Researcher: The target is a LytTR family transcriptional regulator from Pedobacter sp., possibly just one domain of it. The site spans its N-terminal loop and a surface of helices and adjoining loops.

Target sequence: MLFNKIYMNSIQLPGYANLTAIKLIVWLEGEANYTRVHYQDGTTTLVTKSLNHFEQYGHFVRVHRSIMVNSVYVHEFTSNKGRSGLLRLSTGTRVPVSRTHLPMVGSLFGVKQ

Starting minibinder: MKIEKAGSKLLIFEKNGKKLEFTLYFMEYKNGTLAVLIKSENGHVFLQGLSKEEFKAFKDVKTLEEFKKTLKEMIKEFPEAKEDLEEIIEELN

Here is the predicted structure of the unmutated complex.
């Protein structure tokens, strides 16, 4: 099967004309039909697309029903006996990992120090 | 696109007394797409639509020279990523 080769270091956020460098985005927070984008400088912006919109970008990994993280920022993953998990991001932010997302998150972040 | 299978790999090289660390994240999507995210201390490169051979080449990297060779081959396949891939290659020099 043939797939288009795609390189991506920036995205166009819904409602914004300029591209946003993906490295500036730390994590995404779902708020009903909106997404709050959390930047590395601690600021946020609200976009008028749900969290599902961002699943098209491989940098972002869904870790909770309302949370996606940028893989670039993941520092440490710990699990609580397969019931839940915690990701610590290099910015110091801590995000929960829900039980349904533990297998995927563990596969990406669980084997590294 | 939904991820069907995922994995990761830590590459650690020593050069001139310096430790160089890279994390490779491997994503296999339900539609058959293959992608690799290359993370270094100074940046990252996301490559999507790899052939099975290219994907395997990243999975099989063991040495600094193998990693450098694989990155150089990716410049041919992802010309838009040339500058970002060359930055990683320079870290290996």
């Amino acid at each position: 099967m043939l797939f288009n080769k795609i390189y991506m270091n920036s995205i166009q956020l819904p409602g914004y004309a300029n591209l946003t460098a993906i490295k500036l985005i730390v994590w995404l927070e779902g708020e009903a039909n909106y997404t709050r984008v959390h930047y590395q400088d601690g600021t946020t912006t609200l976009v008028t697309k749900s969290l599902n919109h961002f699943e098209q970008y491989g940098h972002f990994v869904r870790v909770h029903r309302s949370i996606m993280v940028n893989s670039v920022y993941v520092h440490e993953f710990t699990s609580n006996k397969g019931r839940s998990g915690l990701l610590r991001l290099s910015t110091g932010t801590r995000v929960p990992v829900s039980r349904t997302h533990l297998p995927m998150v563990g596969s990406l972040f669980g084997v590294k120090q | 696109m939904k991820i069907e299978k995922a994995g990761s790999k830590l590459l650690i090289f020593e050069k001139n007394g310096k430790k160089l660390e890279f994390t490779l994240y491997f994503m296999e999507y339900k539609n058959g797409t293959l992608a690799v995210l290359i993370k270094s201390e100074n940046g990252h490169v996301f490559l999507q639509g790899l052939s099975k051979e290219e994907f395997k080449a990243f999975k099989d990297v063991k040495t600094l020279e193998e990693f450098k060779k694989t990155l150089k081959e990716m410049i041919k396949e992802f010309p838009e990523a040339k500058e970002d891939l060359e930055e990683i290659i320079e870290e290996l020099n």

Modeller: All structures and binding effects here are computed, not measured. Each trial mutates the baseline, the best binder so far. Residues are the binder's unless assigned to the target.

Researcher: Ile3 rests on target Met104. Ala6 and Ser8 touch target Leu108, with Ser8 hydrogen-bonding to its backbone. Evaluate the effect of Ile3→Met, Ala6→Ile and Ser8→Gly on affinity.

Modeller: Predicted affinity decreases sharply. Met3 only grazes target Gly58, Ile6 lies against target Met104 and Leu108, and Gly8 forms a backbone hydrogen bond with target Ser107. Bulk at position 6 may crowd the first strand against the target helix, though no mutation is isolated.

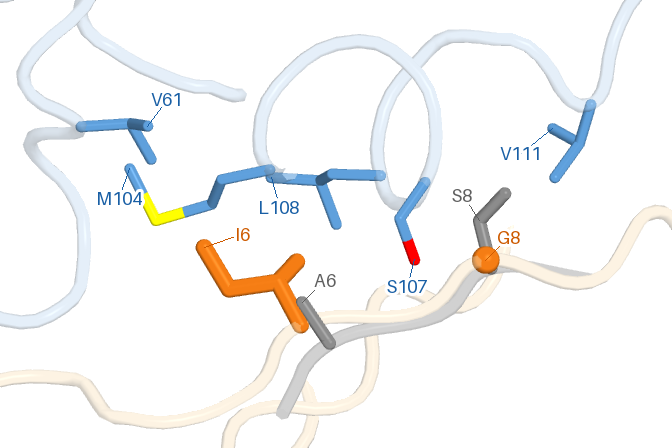
Ala6→Ile and Ser8→Gly near target Met104, Ser107 and Leu108, with old side chains gray, new ones orange and target residues blue. Dashes in these pictures mark polar contacts in a single prediction; a bond that most other predictions lack is treated as absent in the text.

Researcher: In the first strand, Glu4 has no stable contact and Leu10 grazes target Lys112. Glu80, in the third helix, brushes target Tyr7. Tighter or looser after Glu4→Lys, Leu10→Lys and Glu80→Asp?

Modeller: Tighter, by prediction, so all three enter the baseline. Neither lysine holds a contact, and Asp80 still only brushes target Tyr7. The benefit may be indirect: Met1 gains a backbone hydrogen bond with target Glu55, and Leu37 meets target Ser71.

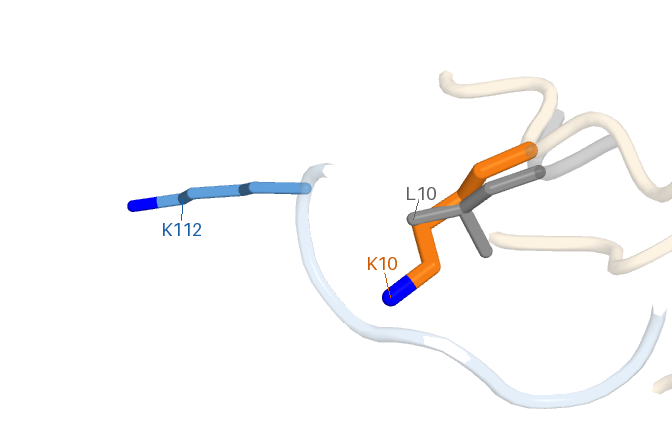
Leu10→Lys near target Lys112.

Researcher: In the third strand, Thr33 skims target Phe3, and Lys39 hydrogen-bonds to the backbone of target Val72 and Val74. Glu77, in the second helix, touches target Lys5. How would Thr33→Ile, Lys39→Ile and Glu77→Tyr change the interaction?

Modeller: They are expected to weaken it greatly. No reliable bound arrangement emerges. One suspect is Ile39, whose side chain cannot donate hydrogen bonds to backbone carbonyls as lysine does.

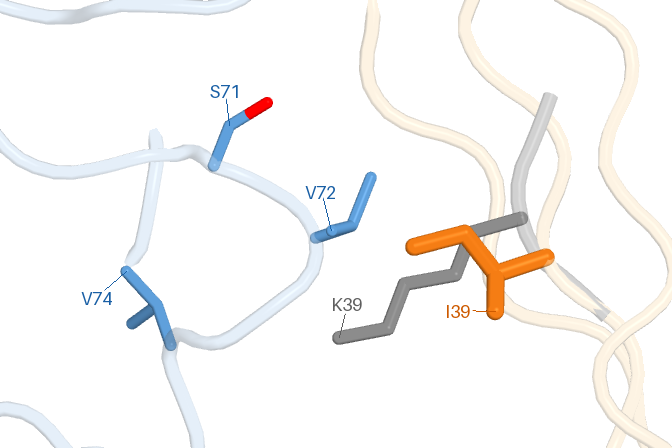
Lys39→Ile near target Ser71, Val72 and Val74.

Researcher: Phe78, in a loop, leans on target Lys5 and Ile6. Is Phe78→Ile worth synthesizing for tighter binding?

Modeller: Probably not; predicted binding looks unchanged, and the baseline stays. Ile78 touches target Lys5 and Tyr7, so the smaller hydrophobic side chain seems to offer comparable packing.

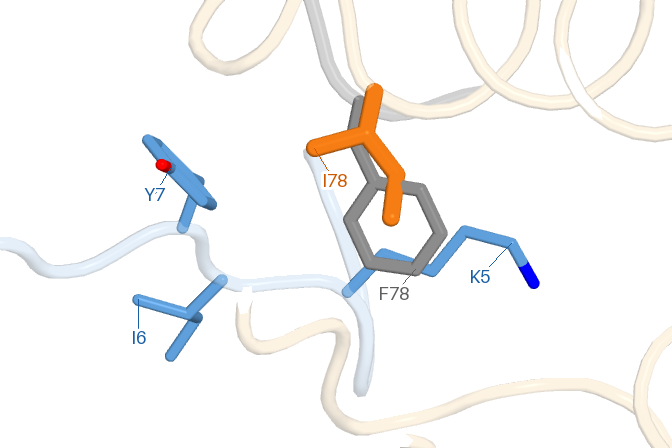
Phe78→Ile beside target Lys5, Ile6 and Tyr7.

Researcher: Ser8 still hydrogen-bonds to the backbone of target Leu108. Does Ser8→Gly alone leave binding intact?

Modeller: Yes, and it improves predicted binding, so it joins the baseline. Gly8 lightly touches target Ser107, Leu108 and Val111. Perhaps removing the side chain lets the strand settle more comfortably, outweighing the lost bond.

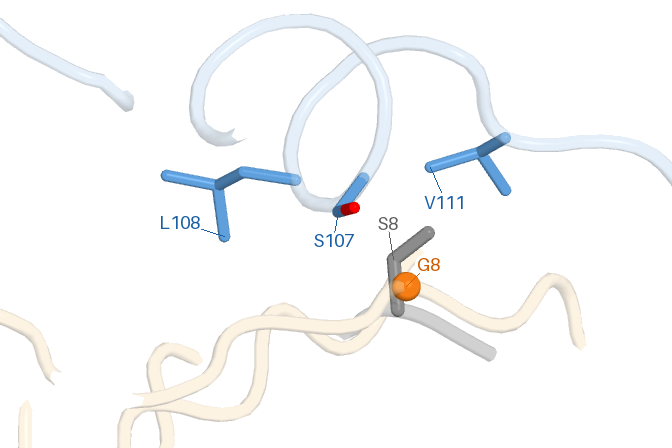
Ser8→Gly near target Ser107, Leu108 and Val111.

Researcher: Lys10 now rests on target Val111. In the fourth strand, His44 touches target Val72, and Phe46 covers target Gly58 and His59. What do Lys10→Arg, His44→Phe and Phe46→Met do to affinity?

Modeller: Computed affinity decreases. Arg10 has no lasting contact, Phe44 adds target Ile22, Lys23 and His59, and Met46 keeps the old partners. Losses elsewhere, including Met1's backbone bond and Met27's contact with target Leu108, may outweigh the added packing.

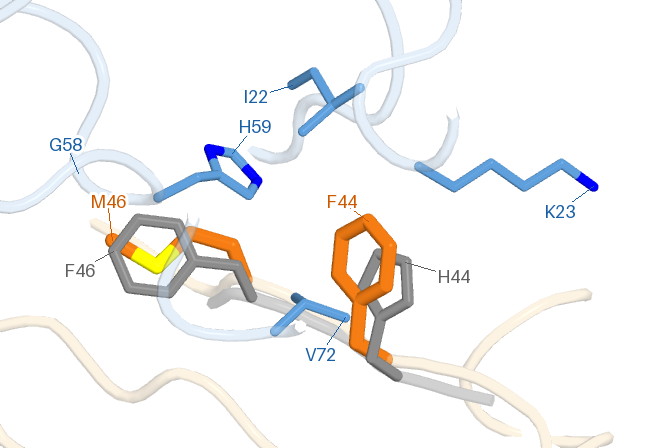
Phe46→Met and His44→Phe with target Ile22, Lys23, Gly58, His59 and Val72.

Researcher: Phe46 covers target Gly58 and His59, Leu47 grazes target Ile6 and Tyr7, and Glu77 touches target Lys5. Tighter or looser after Phe46→Leu, Leu47→Ile and Glu77→Arg?

Modeller: Much looser, as modelled. Leu46 keeps its partners and Ile47 grazes target Ile6, but Arg77 leaves target Lys5, and Gly49 loses its hydrogen bond to that lysine. Repulsion between positive charges could contribute.

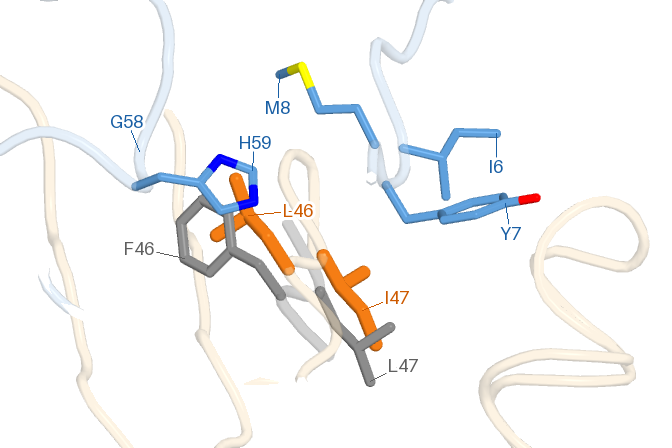
Phe46→Leu and Leu47→Ile with target Ile6, Tyr7, Gly58 and His59.

Researcher: Thr23, in the second strand, just reaches target Val111. How would Thr23→Val change the interaction?

Modeller: The prediction is for no real change, so the baseline stands. Val23 makes the same marginal contact, suggesting that the hydroxyl matters little.

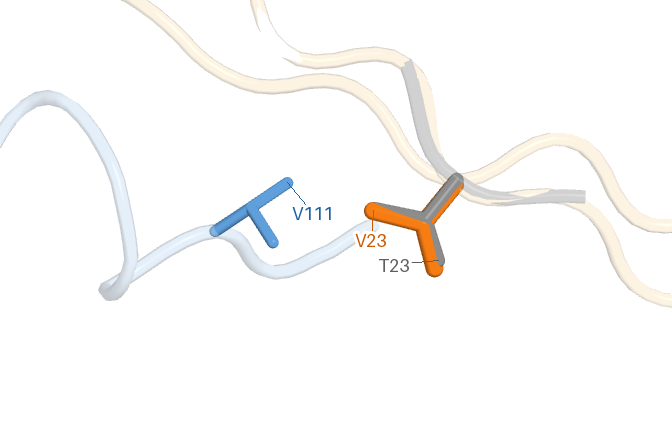
Thr23→Val beside target Val111.

Researcher: Lys2, in the opening loop, forms a salt bridge with target Glu55. Is Lys2→Glu worth making for tighter binding?

Modeller: Probably not; computed binding is about the same, and Lys2 stays. Glu2 holds no contact. The bridge may be worth little, as is common near a flexible chain end.

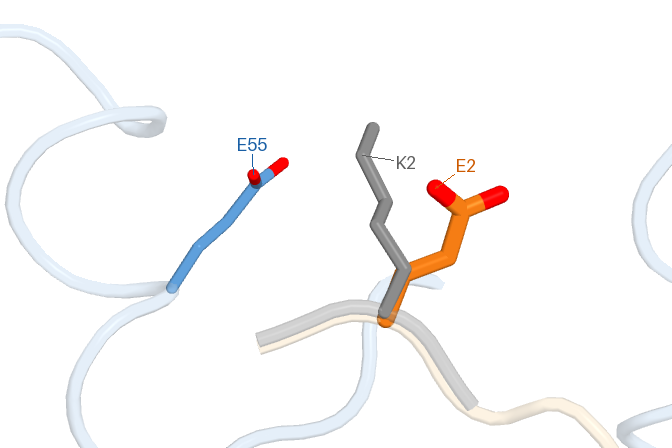
Lys2→Glu near target Glu55.

Researcher: Ala6 touches target Leu108, Leu47 skims target Ile6 and Tyr7, and Gln48 pairs backbone to backbone with target Ile6. Do Ala6→Glu, Leu47→Val and Gln48→Gly leave binding intact?

Modeller: No, they severely impair predicted binding, and the binder cannot be placed with confidence. Glutamate may suit the hydrophobic target Leu108 poorly, while glycine could loosen the fourth strand. Their effects cannot be separated.

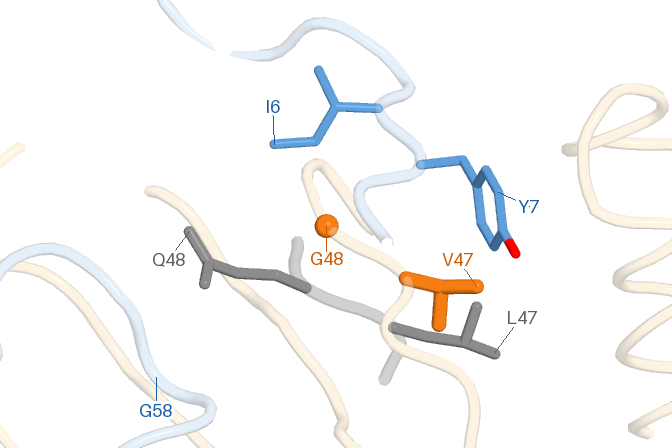
Gln48→Gly and Leu47→Val near target Ile6, Tyr7 and Gly58.

Researcher: Lys10 touches target Val111. Tyr25, in the second strand, nestles among target Ser71, Leu108, Phe109 and Val111. Glu54, in the first helix, salt-bridges target Lys5. Evaluate Lys10→Ile, Tyr25→Arg and Glu54→Met.

Modeller: Predicted affinity falls steeply. Ile10 meets target Gln113, and Met54 loses the bridge. Arg25 retains target Leu108 and Phe109, hydrogen-bonding to the former's backbone. Putting a charge in this hydrophobic patch is plausibly costly, as is losing Glu54, although Glu77 now bridges target Lys5.

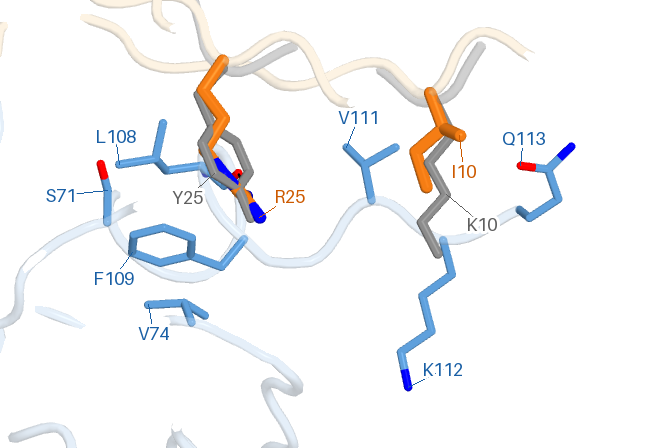
Tyr25→Arg and Lys10→Ile with target Leu108, Phe109, Val111 and Gln113.

Researcher: Glu77 lies against target Lys5. Tighter or looser after Glu77→Ala?

Modeller: Neither, really, in the prediction, so the baseline holds. Ala77 still touches target Lys5, suggesting that this contact needs no negative charge.

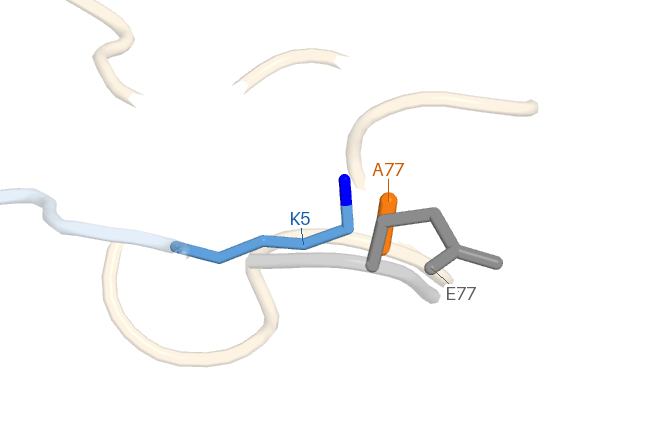
Glu77→Ala beside target Lys5.

Researcher: Ile3 touches target Met104, Ala6 target Leu108, and Ala81, in the third helix, target Tyr7. How would Ile3→Val, Ala6→Leu and Ala81→Leu change the interaction?

Modeller: They are predicted to weaken it greatly. Each keeps its partner, and Leu6 adds target Met104. However, Val45 and Asp84 lose their packing against target Tyr7, and Phe78 leaves target Ile6. The leucines may wedge apart surfaces that fit closely around alanine.

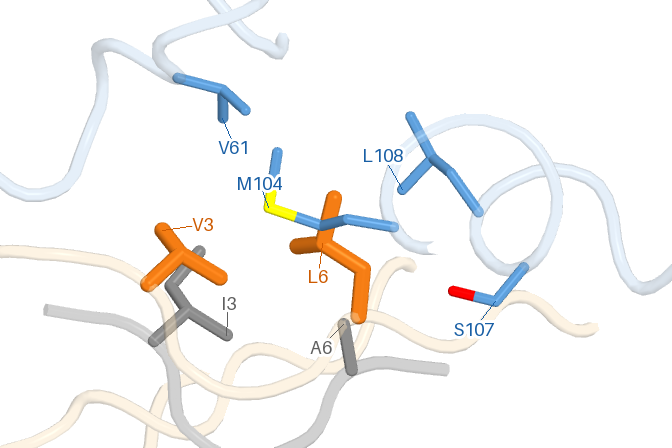
Ala6→Leu and Ile3→Val near target Val61, Met104 and Leu108.

Researcher: The backbone of loop residue Gly49 hydrogen-bonds to target Lys5. Asp80 grazes target Tyr7, and Ala81 sits against it. Is a variant with Gly49→Glu, Asp80→Ile and Ala81→Phe worth synthesizing?

Modeller: No, it is expected to bind far worse. Glu49 touches target Ile6 instead, Ile80 skims target Tyr7 and Asn9, and Phe81 moves to target Asn9. Gln48 also loses its backbone pairing, so the added bulk probably dislodges the target's N-terminal loop.

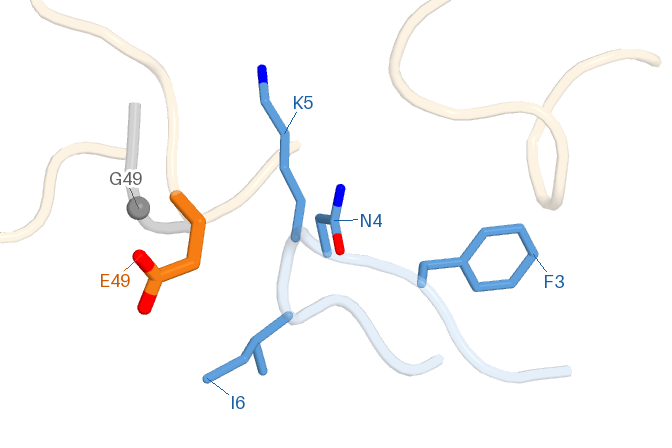
Gly49→Glu near target Phe3, Asn4, Lys5 and Ile6.

Researcher: Ile3 contacts target Met104, Lys10 target Val111, and Phe46 target Gly58 and His59. Do Ile3→Met, Lys10→Leu and Phe46→His leave binding intact?

Modeller: Yes, predicted binding is essentially untouched, and the baseline stays. Leu10 loses its contact, while Met3 and His46 keep theirs. Histidine's flat ring may stand in for phenylalanine's.

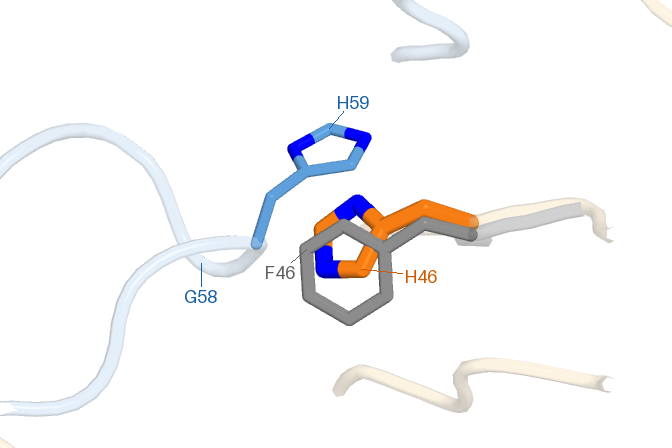
Phe46→His beside target Gly58 and His59.

Researcher: Ala6 rests on target Leu108, Thr23 grazes target Val111, and Ile75, in the second helix, has no stable contact. Evaluate Ala6→Gly, Thr23→Val and Ile75→Val.

Modeller: Predicted affinity increases, and all three enter the baseline. Gly6's backbone hydrogen-bonds to target Ser107, contacts at 23 and 75 are unchanged, and Ile3 gains target Val61. Closer approach at position 6 is a plausible cause, since Thr23→Val alone is neutral, but Val75 could contribute.

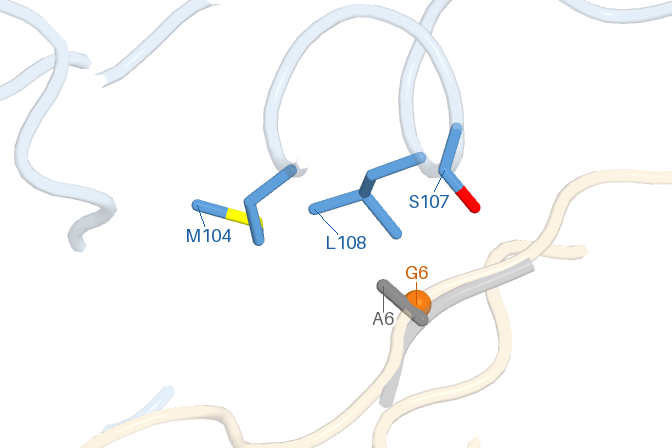
Ala6→Gly near target Met104, Ser107 and Leu108.

Researcher: Which design is best overall?

Modeller: This one, predicted to bind far better than the start. It carries Glu4→Lys, Ala6→Gly, Ser8→Gly, Leu10→Lys, Thr23→Val, Ile75→Val and Glu80→Asp.

Final sequence: MKIKKGGGKKLIFEKNGKKLEFVLYFMEYKNGTLAVLIKSENGHVFLQGLSKEEFKAFKDVKTLEEFKKTLKEMVKEFPDAKEDLEEIIEELN

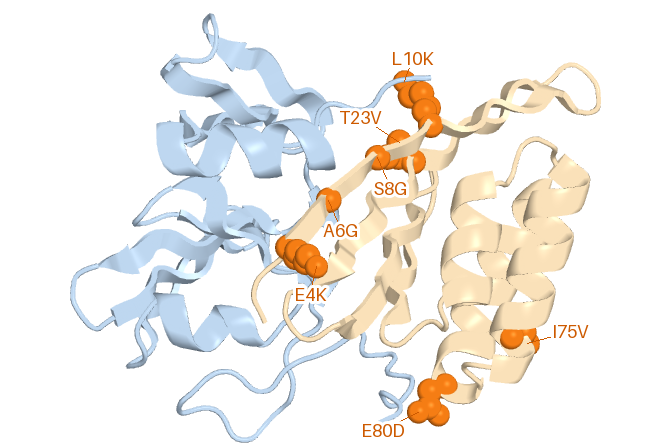
The final complex, with the target pale blue, the binder pale orange and side chains that differ from the start as orange spheres.

Researcher: What does this target want from a binder?

Modeller: The predictions favor glycine at 6 and 8, beside target Ser107 and Leu108, though only Gly8's benefit is isolated. Nearby, they favor hydrophobic packing from Ile3 on target Met104 and from Tyr25 on target Leu108 and Phe109. They also favor keeping Lys39 as a donor to the backbone around target Val72, and a flat ring at 46 over target Gly58 and His59.

Along the target's N-terminal loop, they favor backbone bonds from Gln48 and Gly49, acidic Glu54 beside target Lys5, and small Ala81 against target Tyr7. Positions 2, 23, 77 and 78 each tolerate a substitution. The changes to avoid, all inferred from combined mutations, are bulk at 6, 49 or 81, glycine at 48, a hydrophobic residue at 39, and positive charge at 25 or 77.